The surface this binder covers on its target, glutathione peroxidase, runs from a patch of aromatic and polar side chains, flanked by arginines, to an exposed strand edge among hydrophobic residues. The 63-residue minibinder lays helices against the first region and its C-terminal tail along the second.

Target sequence: MFPRFACAALAASAVLAAPTEGPDRAPDDPTQVLSFTVNRIDGTPQRLEDYRGKVVMIVNVASKCGYTPQYADLQAVYEKYKDRGFVVLGFPANNFRNQEPGSNYEIAEFCTKEYGVTFPMFEKISVMGEDQHPLYKKLTGAPEPIGGPVRWNFQKYLVDRTGRVVGMIPTQVKPTDEAVEARIESLLAADPG

Starting binder: MEKVIKRIKEKAKSPKAVKGFLNFFENIKDEELAEEILDDMLEEQKNSPTEYDEDGKAIIFFP

In silico complex, binder last:
């Protein structure tokens, strides 16, 4: 009489066989910055991957800063280029001189009423220190010369259509600066790959 | 605006920064706004200052 072995149990072991490890797995790219989900300022989760294919300007903002009038310049470049695949993503942050103390609701109301902002605004996050948001950990950890700590409110990053951070624009340079707009146009003209 | 200019010359930490600050304020007429911006620029300078080129232009990083 042959001992019959119970075949049913073996199927589970084959399932885990790590064929999941492909030989062409790309290494982590330190410039890829869209692999995060962040809440919109109204609390709705937003996958930043949904912006892949667009040229993206990421900016930390504040309502009580001497540079707060740059909201108008941000809105201007957004309106100029949005129909060509450009978007501005605004991230309120209170890291610099307590210049963004308000709630997300108060911040959203301020930027809409005072500056007519229509580009996406996100929940208030930290851009430095131990509670730094993972997005900003990635941005500040990018290779030199783009990487390095966020210097002040209204620091801007440019992200190409493939999700790579390709530029950093310090606070003092308006998004409407000739060199900035020339770069935006160059990135818009490039194929998304 | 002479008060703002005097503060720049006294407080900016390098000749390039002095030139950069002066260039930034060249066409700003609102003294109260200028003082608020300068307060922020001087505080930024303490942490990780913006770099300026020989012409006083803030350095943008487009590699």
């Amino acid at each position: 009489m042959f001992p019959r072995f119970a075949c049913a149990a073996l199927a589970a072991s084959a399932v885990l066989a790590a064929p999941t490890e492909g030989p062409d797995r790309a290494p982590d790219d330190p410039t890829q910055v869209l692999s995060f989900t962040v809440n919109r300022i109204d609390g709705t989760p937003q996958r930043l991957e949904d912006y892949r294919g667009k040229v993206v300007m990421i900016v930390n903002v504040a309502s009580k800063c001497g540079y707060t009038p740059q909201y108008a310049d941000l809105q201007a470049v957004y309106e100029k280029y949005k129909d060509r695949g450009f978007v501005v993503l605004g991230f309120p942050a209170n890291n610099f001189r307590n210049q963004e103390p308000g709630s997300n609701y108060e911040i959203a109301e301020f930027c809409t009423k005072e500056y007519g902002v229509t580009f996406p605004m996100f929940e208030k996050i930290s851009v430095m220190g131990e509670d730094q948001h993972p997005l900003y950990k990635k941005l500040t950890g990018a290779p030199e010369p783009i990487g390095g700590p966020v210097r002040w409110n209204f620091q801007k990053y440019l992200v190409d259509r493939t999700g790579r951070v390709v530029g950093m624009i310090p606070t003092q340079v308006k998004p409407t600066d000739e060199a900035v707009e020339a770069r935006i146009e160059s990135l818009l003209a490039a194929d998304p790959g | 605006m002479e008060k703002v200019i005097k503060r720049i010359k006294e407080k900016a930490k390098s000749p390039k920064a002095v030139k950069g600050f002066l260039n930034f304020f060249e066409n700003i007429k609102d003294e109260e706004l200028a003082e608020e911006i300068l307060d922020d620029m001087l505080e930024e300078q303490k942490n990780s200052p913006t770099e300026y080129d020989e012409d006083g232009k803030a350095i943008i990083f487009f590699p």

All structures and outcomes here come from computation, not from laboratory measurement. Each trial mutates the reference, meaning the best design so far. Mutated residues always belong to the binder, and the partners they touch belong to the target.

## Trial 1: Position 61

Phe61, in the tail, rests against target Pro145 and Met168 and shares a backbone hydrogen bond with the latter. Would you classify Phe61→Tyr as enhancing, reducing or neutral for predicted affinity?

Prediction: Affinity-enhancing. Tyrosine keeps those contacts and also reaches target Arg151, which may account for the gain. The mutation is carried forward.

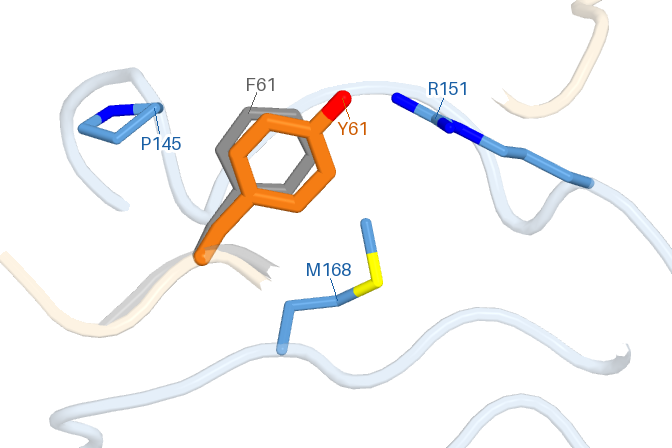
Phe61→Tyr, with the old side chain in gray, the new one in orange, and target Pro145, Arg151 and Met168 in blue. Here and below, any dashes link polar atoms that lie close in one sampled model; the text follows the consensus of the predictions, so the two can differ.

## Trial 2: Positions 37, 43 and 62

In the third helix, Ile37 touches target Gly66 and Tyr67, while Glu43 meets Arg97 and Trp152. In the tail, Phe62 lies among target Leu158, Gly167, Ile169, Val180 and Arg183. Say we introduce Ile37→Val/Glu43→Ile/Phe62→Tyr: gain, loss or no real change in predicted binding?

Prediction: A large loss. The binder cannot be placed reliably, so there are no contacts to show which mutation is responsible.

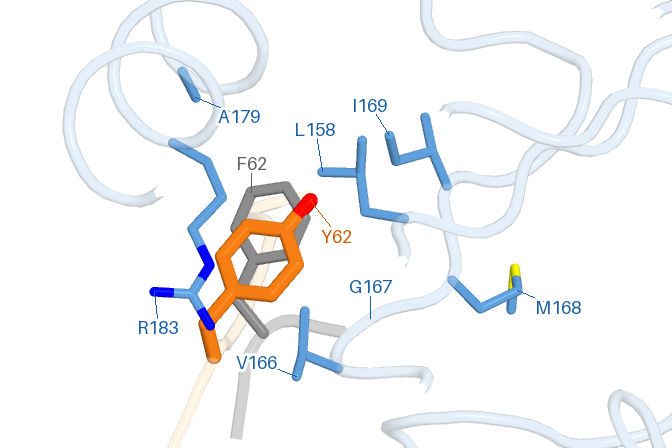
Phe62→Tyr beside target Leu158, Gly167, Ile169 and Arg183.

## Trial 3: Position 24

Phe24, in the second helix, sits against target Tyr67 and Gln172. Does Phe24→Tyr strengthen or weaken the modelled complex?

Prediction: Strengthens it greatly. The ring keeps its neighbours, adds contact with target Lys174 and hydrogen-bonds to Gln70. The added hydroxyl probably suits this site because it finds a polar partner without sacrificing aromatic packing. Tyr24 joins the reference.

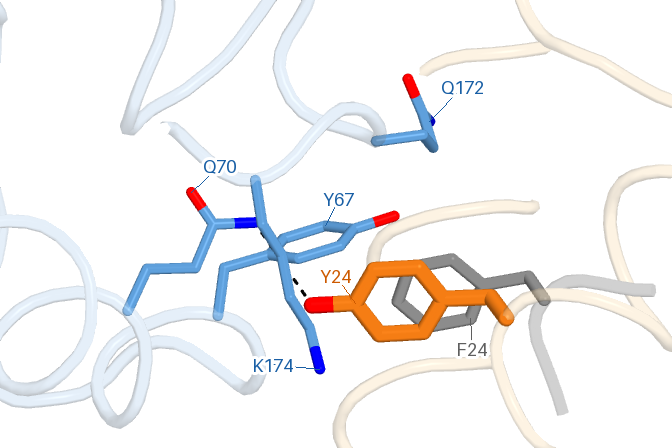
Phe24→Tyr with target Tyr67, Gln70, Gln172 and Lys174.

## Trial 4: Positions 24, 37 and 52

Tyr24 bonds to target Gln70, Ile37 covers Gly66 and Tyr67, and the binder's loop residue Tyr52 grazes Gln172. Compare Tyr24→Arg/Ile37→Tyr/Tyr52→Phe with the reference: which is expected to bind more tightly?

Prediction: The reference, by a wide margin. No dependable arrangement emerges for the variant. Losing the ring at 24 or crowding position 37 could be the cause, but neither is tested alone.

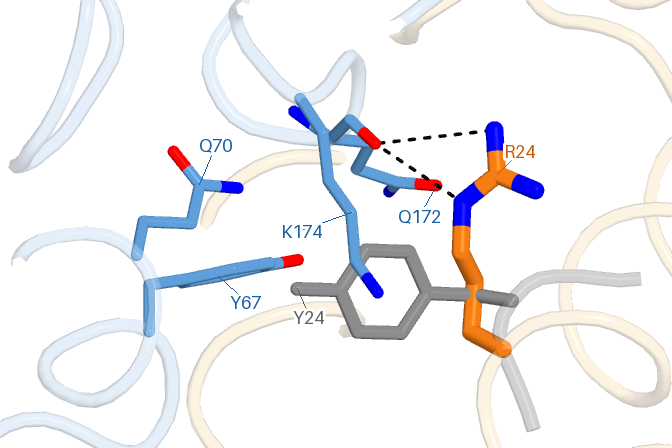
Tyr24→Arg with target Tyr67, Gln70, Gln172 and Lys174.

## Trial 5: Position 61

In the current reference, Tyr61 contacts target Pro145 and Met168 and retains its backbone bond to Met168. Is Tyr61→Lys predicted to be an improvement?

Prediction: No, a long step backward. Lysine keeps only Pro145. Elsewhere, binder Ile37 leaves target Tyr67 and binder Thr50 leaves Pro170 and Gln172, and new contacts from binder Met41 and Glu44 do not compensate. A ring at 61 may steady the tail against the strand better than a flexible, charged chain does.

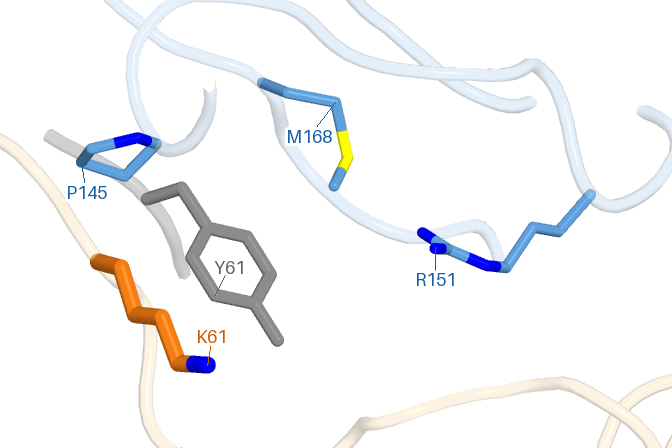
Tyr61→Lys near target Pro145, Arg151 and Met168.

## Trial 6: Positions 25, 27 and 63

Phe25 and Asn27, in the second helix, have no lasting contact with the target, while the terminal Pro63 touches Pro145 and Ile146. Does Phe25→Ile/Asn27→Lys/Pro63→Asn make a better or a worse predicted binder?

Prediction: A better binder. Asn63 stays against target Ile146, and its backbone hydrogen-bonds to Arg183 and to the backbone of Val166, although binder Phe62 gives up Leu158, Gly167 and Ile169. Ile25 and Lys27 still lack steady partners. Replacing proline frees a backbone NH, a plausible source of the gain, but the mutations are not separated. All three are carried forward.

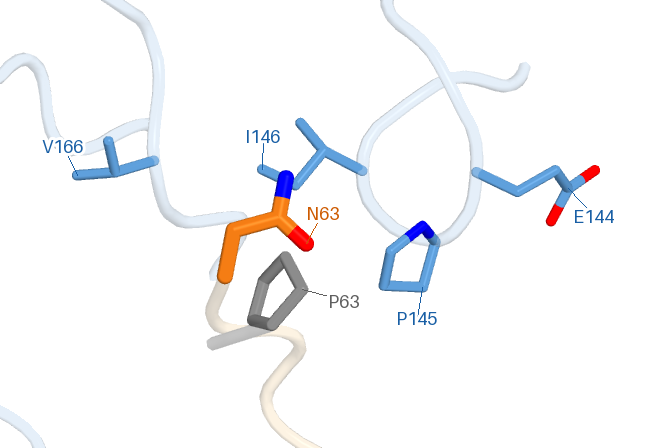
Pro63→Asn beside target Pro145, Ile146 and Val166.

## Trial 7: Position 58

Ala58, in the binder's loop, only brushes target Pro170, Gln172 and Val173. Is Ala58→Lys expected to be affinity-enhancing, affinity-reducing or neutral?

Prediction: Strongly affinity-reducing. Lysine settles against target Pro170 and Gln172, and other contacts appear, but binder Leu33, Glu44 and Thr50 lose their packing with Gly66, Arg151 and Pro170, respectively. The longer side chain seems to gain its foothold by disturbing the wider interface.

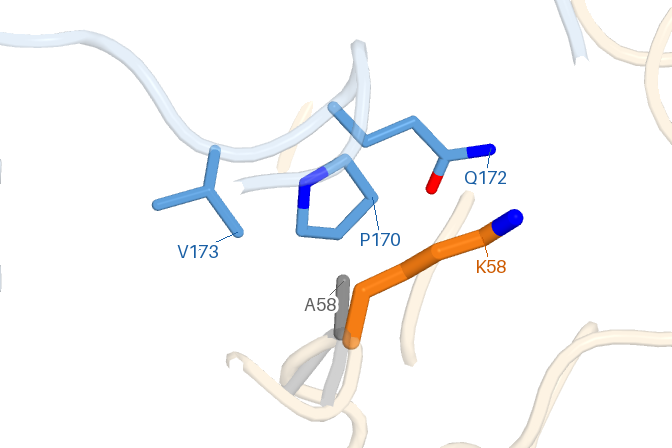
Ala58→Lys with target Pro170, Gln172 and Val173.

## Trial 8: Position 50

Thr50, in the same loop, lies against target Pro170 and Gln172 and hydrogen-bonds to the latter. Say we make Thr50→Arg: gain, loss or no real change in computed binding?

Prediction: No real change. Arginine touches target Pro170 and the like-charged Arg151. Binder Glu44 loses its Arg151 contact and Gln172 bond, while binder Ser48 and the Pro49 backbone gain hydrogen bonds to Arg151. These changes may roughly cancel, and the reference keeps Thr50.

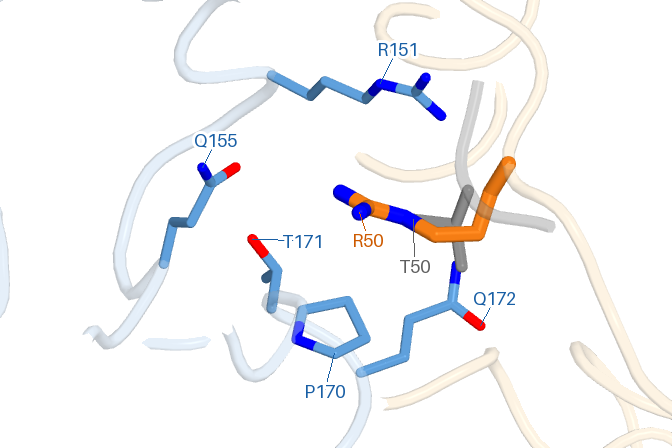
Thr50→Arg near target Arg151, Pro170 and Gln172.

## Trial 9: Position 48

Ser48, just past the third helix, touches target Arg151. Does Ser48→Gln strengthen or weaken the predicted complex?

Prediction: Does neither. Glutamine keeps that contact and extends to target Pro149, but the extra reach apparently adds little. Ser48 stays.

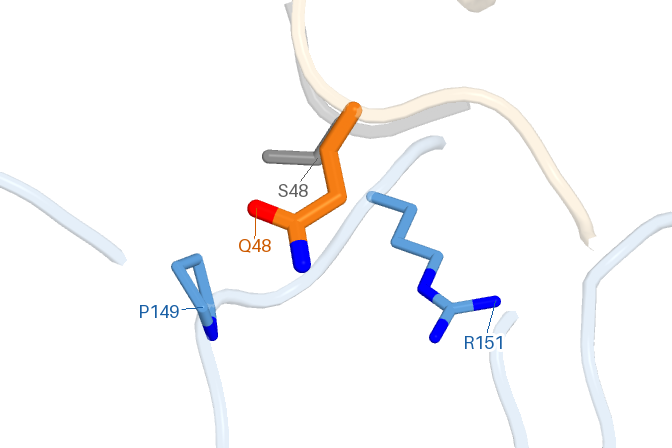
Ser48→Gln beside target Pro149 and Arg151.

## Trial 10: Position 24

Tyr24 nestles against target Tyr67, Gln172 and Lys174 and bonds to Gln70. Which should bind more tightly in the model, the Tyr24→Phe variant or the reference?

Prediction: The reference, by far. Phenylalanine retains Tyr67 and Gln172 but loses Lys174 and the Gln70 bond. Only the hydroxyl has been removed, so this reversal of trial 3 supports its importance.

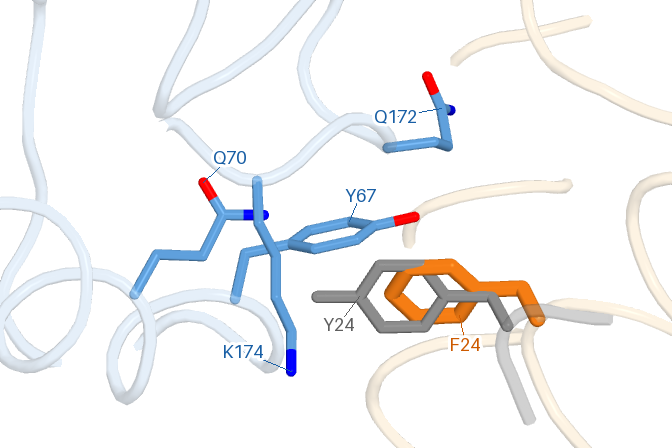
Tyr24→Phe with target Tyr67, Gln70, Gln172 and Lys174.

## Trial 11: Positions 40, 43 and 58

Asp40, in the third helix, forms a salt bridge with target Arg97, hydrogen-bonds to Gln99 and the Gly66 backbone, and touches Tyr67 and Trp152. Glu43 meets target Arg97 and Trp152, and Ala58 skims the loop around Gln172. Is Asp40→Glu/Glu43→Asp/Ala58→Ser predicted to improve on the reference?

Prediction: No, a large step backward. Glu40 keeps the hydrogen bonds, bonds to target Trp152 and touches Cys65, but leaves Tyr67. The salt bridge passes to binder Asp43, and Ser58 remains peripheral. Binder Tyr24 also loses Gln70 and Lys174, suggesting that even charge-preserving changes can together shift the helices off useful contacts.

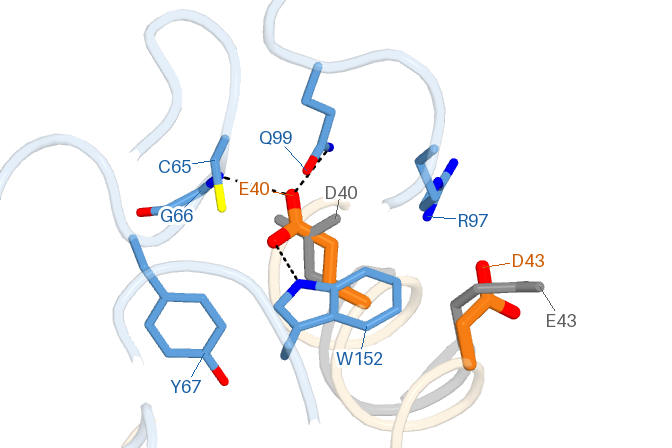
Asp40→Glu/Glu43→Asp among target Gly66, Tyr67, Arg97, Gln99 and Trp152.

## Trial 12: Position 44

Glu44, in the third helix, lies against target Arg151 and Trp152 and hydrogen-bonds to Gln172. Would you expect Glu44→Leu to give a better or a worse binder?

Prediction: A worse binder. Leucine touches target Trp152, Thr171 and Gln172, but loses Arg151 and the hydrogen bond. Binder Leu33 and Thr50 also lose some packing. An acid probably suits this polar, positively charged neighbourhood better than a hydrocarbon does.

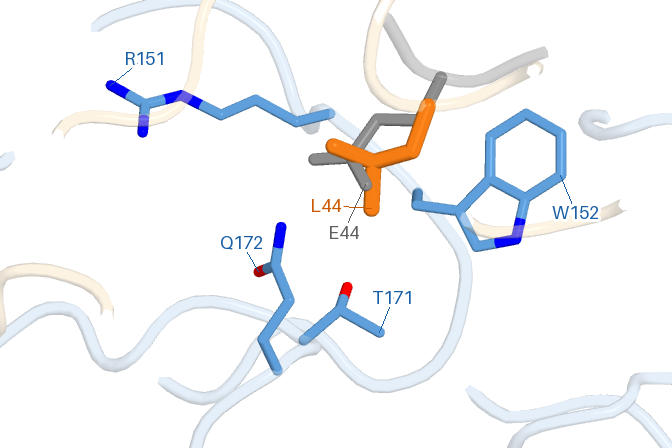
Glu44→Leu with target Arg151, Trp152, Thr171 and Gln172.

## Trial 13: Positions 44, 60 and 61

Glu44 engages target Arg151, Trp152 and Gln172. In the tail, Ile60 covers Ile169 and Val173, and Tyr61 rests on Pro145 and Met168. Say we build Glu44→Val/Ile60→Tyr/Tyr61→Trp: gain, loss or no real change in modelled binding?

Prediction: A large loss. The binder's position is too uncertain to read contacts from. Removing the acid may hurt, as in trial 12, and the larger rings may fit poorly, but their separate effects are unknown.

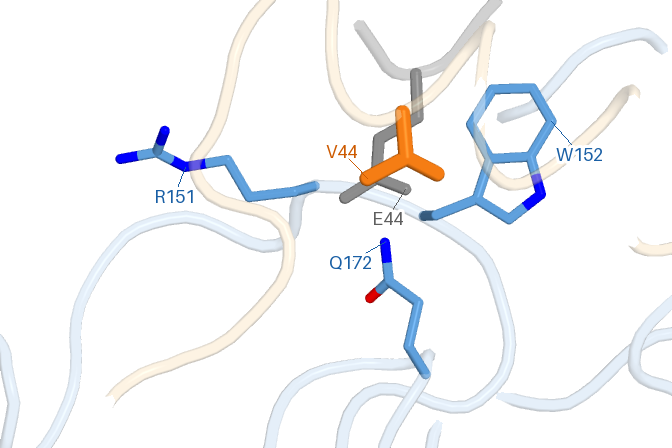
Glu44→Val near target Arg151, Trp152 and Gln172.

## Trial 14: Positions 24, 59 and 62

Tyr24 occupies its site between target Tyr67 and Lys174, Ile59 grazes Pro170, and Phe62 now leans only on Arg183. Does Tyr24→Leu/Ile59→Phe/Phe62→Trp strengthen or weaken the computed complex?

Prediction: Weakens it. Leu24 keeps only target Gln172, and binder Asp40 loses Tyr67. Phe59 stays marginal, while Trp62 adds target Leu158, Gly167 and Ile169. Fuller packing in the tail apparently cannot repay what the helices lose.

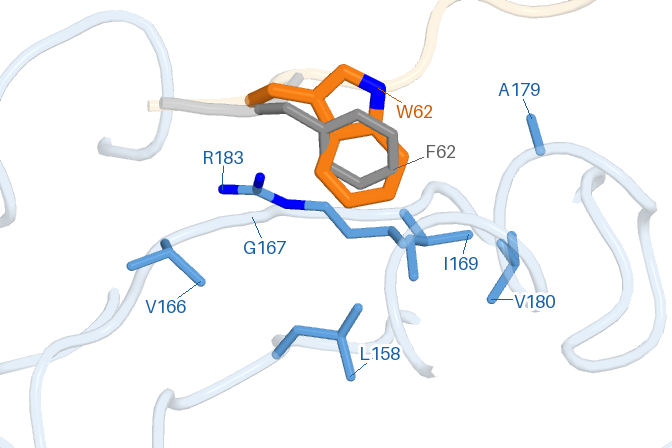
Phe62→Trp beside target Leu158, Gly167, Ile169 and Arg183.

## Trial 15: Positions 24, 41 and 44

Tyr24 and Glu44 hydrogen-bond to target Gln70 and Gln172, respectively, while Met41, in the third helix, lightly contacts Tyr67 and Gln172. Compare Tyr24→Phe/Met41→Phe/Glu44→Met with the reference: which is predicted to bind more tightly?

Prediction: The reference. Phe24 keeps the ring's packing, Phe41 hardly engages, and Met44 meets target Tyr67, Trp152, Thr171 and Gln172. The hydrogen bonds from 24 and 44 are gone, however, and nonpolar contact seems an inadequate substitute.

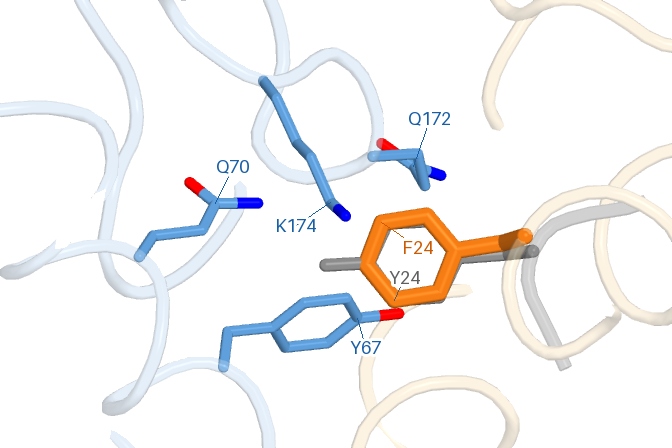
Tyr24→Phe among target Tyr67, Gln70, Gln172 and Lys174.

## Trial 16: Positions 52, 60 and 62

Tyr52 brushes target Gln172, Ile60 sits on Ile169 and Val173, and Phe62 touches Arg183. Is Tyr52→Asn/Ile60→Phe/Phe62→Asp a predicted improvement?

Prediction: No, a major step backward. Asn52 has no steady partner, Phe60 trades target Val173 for Ala179, Val180 and Arg183, and Asp62 forms a salt bridge with Arg183. Meanwhile, binder Glu44 loses Arg151 and its Gln172 bond, and binder Thr50 leaves Pro170. The tail's new contacts may come at the expense of the central interface.

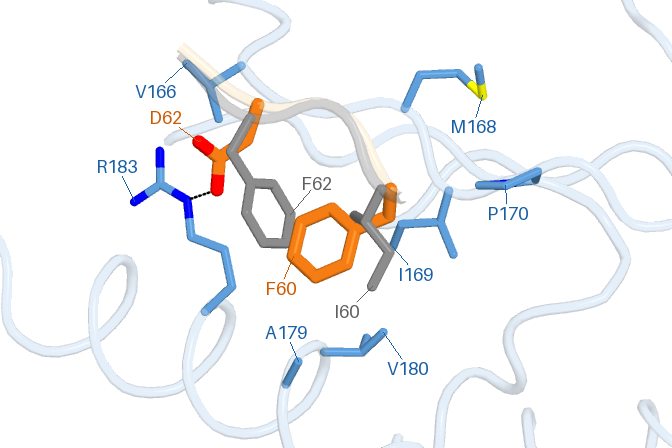
Ile60→Phe/Phe62→Asp with target Ile169, Ala179, Val180 and Arg183.

## The resulting design

The best design is the one from trial 6. It carries Phe24→Tyr/Phe25→Ile/Asn27→Lys/Phe61→Tyr/Pro63→Asn, has a confidently modelled interface and is predicted to be far better than the start.

Final binder: MEKVIKRIKEKAKSPKAVKGFLNYIEKIKDEELAEEILDDMLEEQKNSPTEYDEDGKAIIYFN

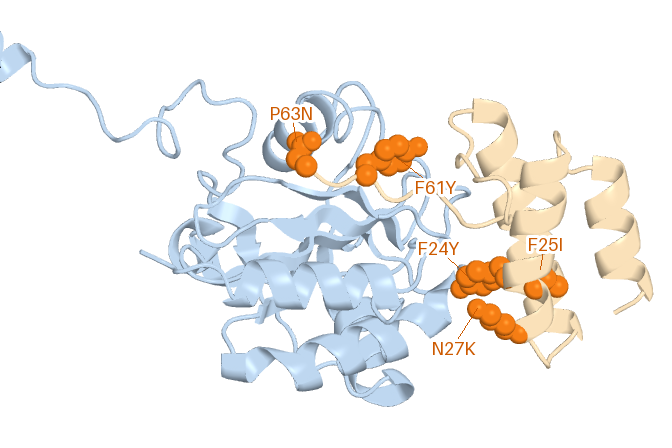
The final complex, with the target in pale blue, the binder in pale orange and side chains that differ from the start as orange spheres.

On the binder's helices, the predictions most clearly favor tyrosine at 24, with a ring for target Tyr67 and a hydroxyl for Gln70. They also favor glutamate at 44, beside target Arg151 and Gln172. Binder Ile37, Asp40 and Glu43 complete this face and appear worth keeping, although they change only in combinations.

In the tail, the predictions favor tyrosine at 61, with its backbone bonded to target Met168. Less directly, they support hydrophobic Ile60 and Phe62 and a residue at 63 whose backbone can pair with target Val166. Binder positions 48 and 50 tolerate the longer polar side chains tried, without benefit. The predictions argue against lysine at 58 or 61, nonpolar replacements at 24 or 44, and added local contacts that displace the rest of the interface.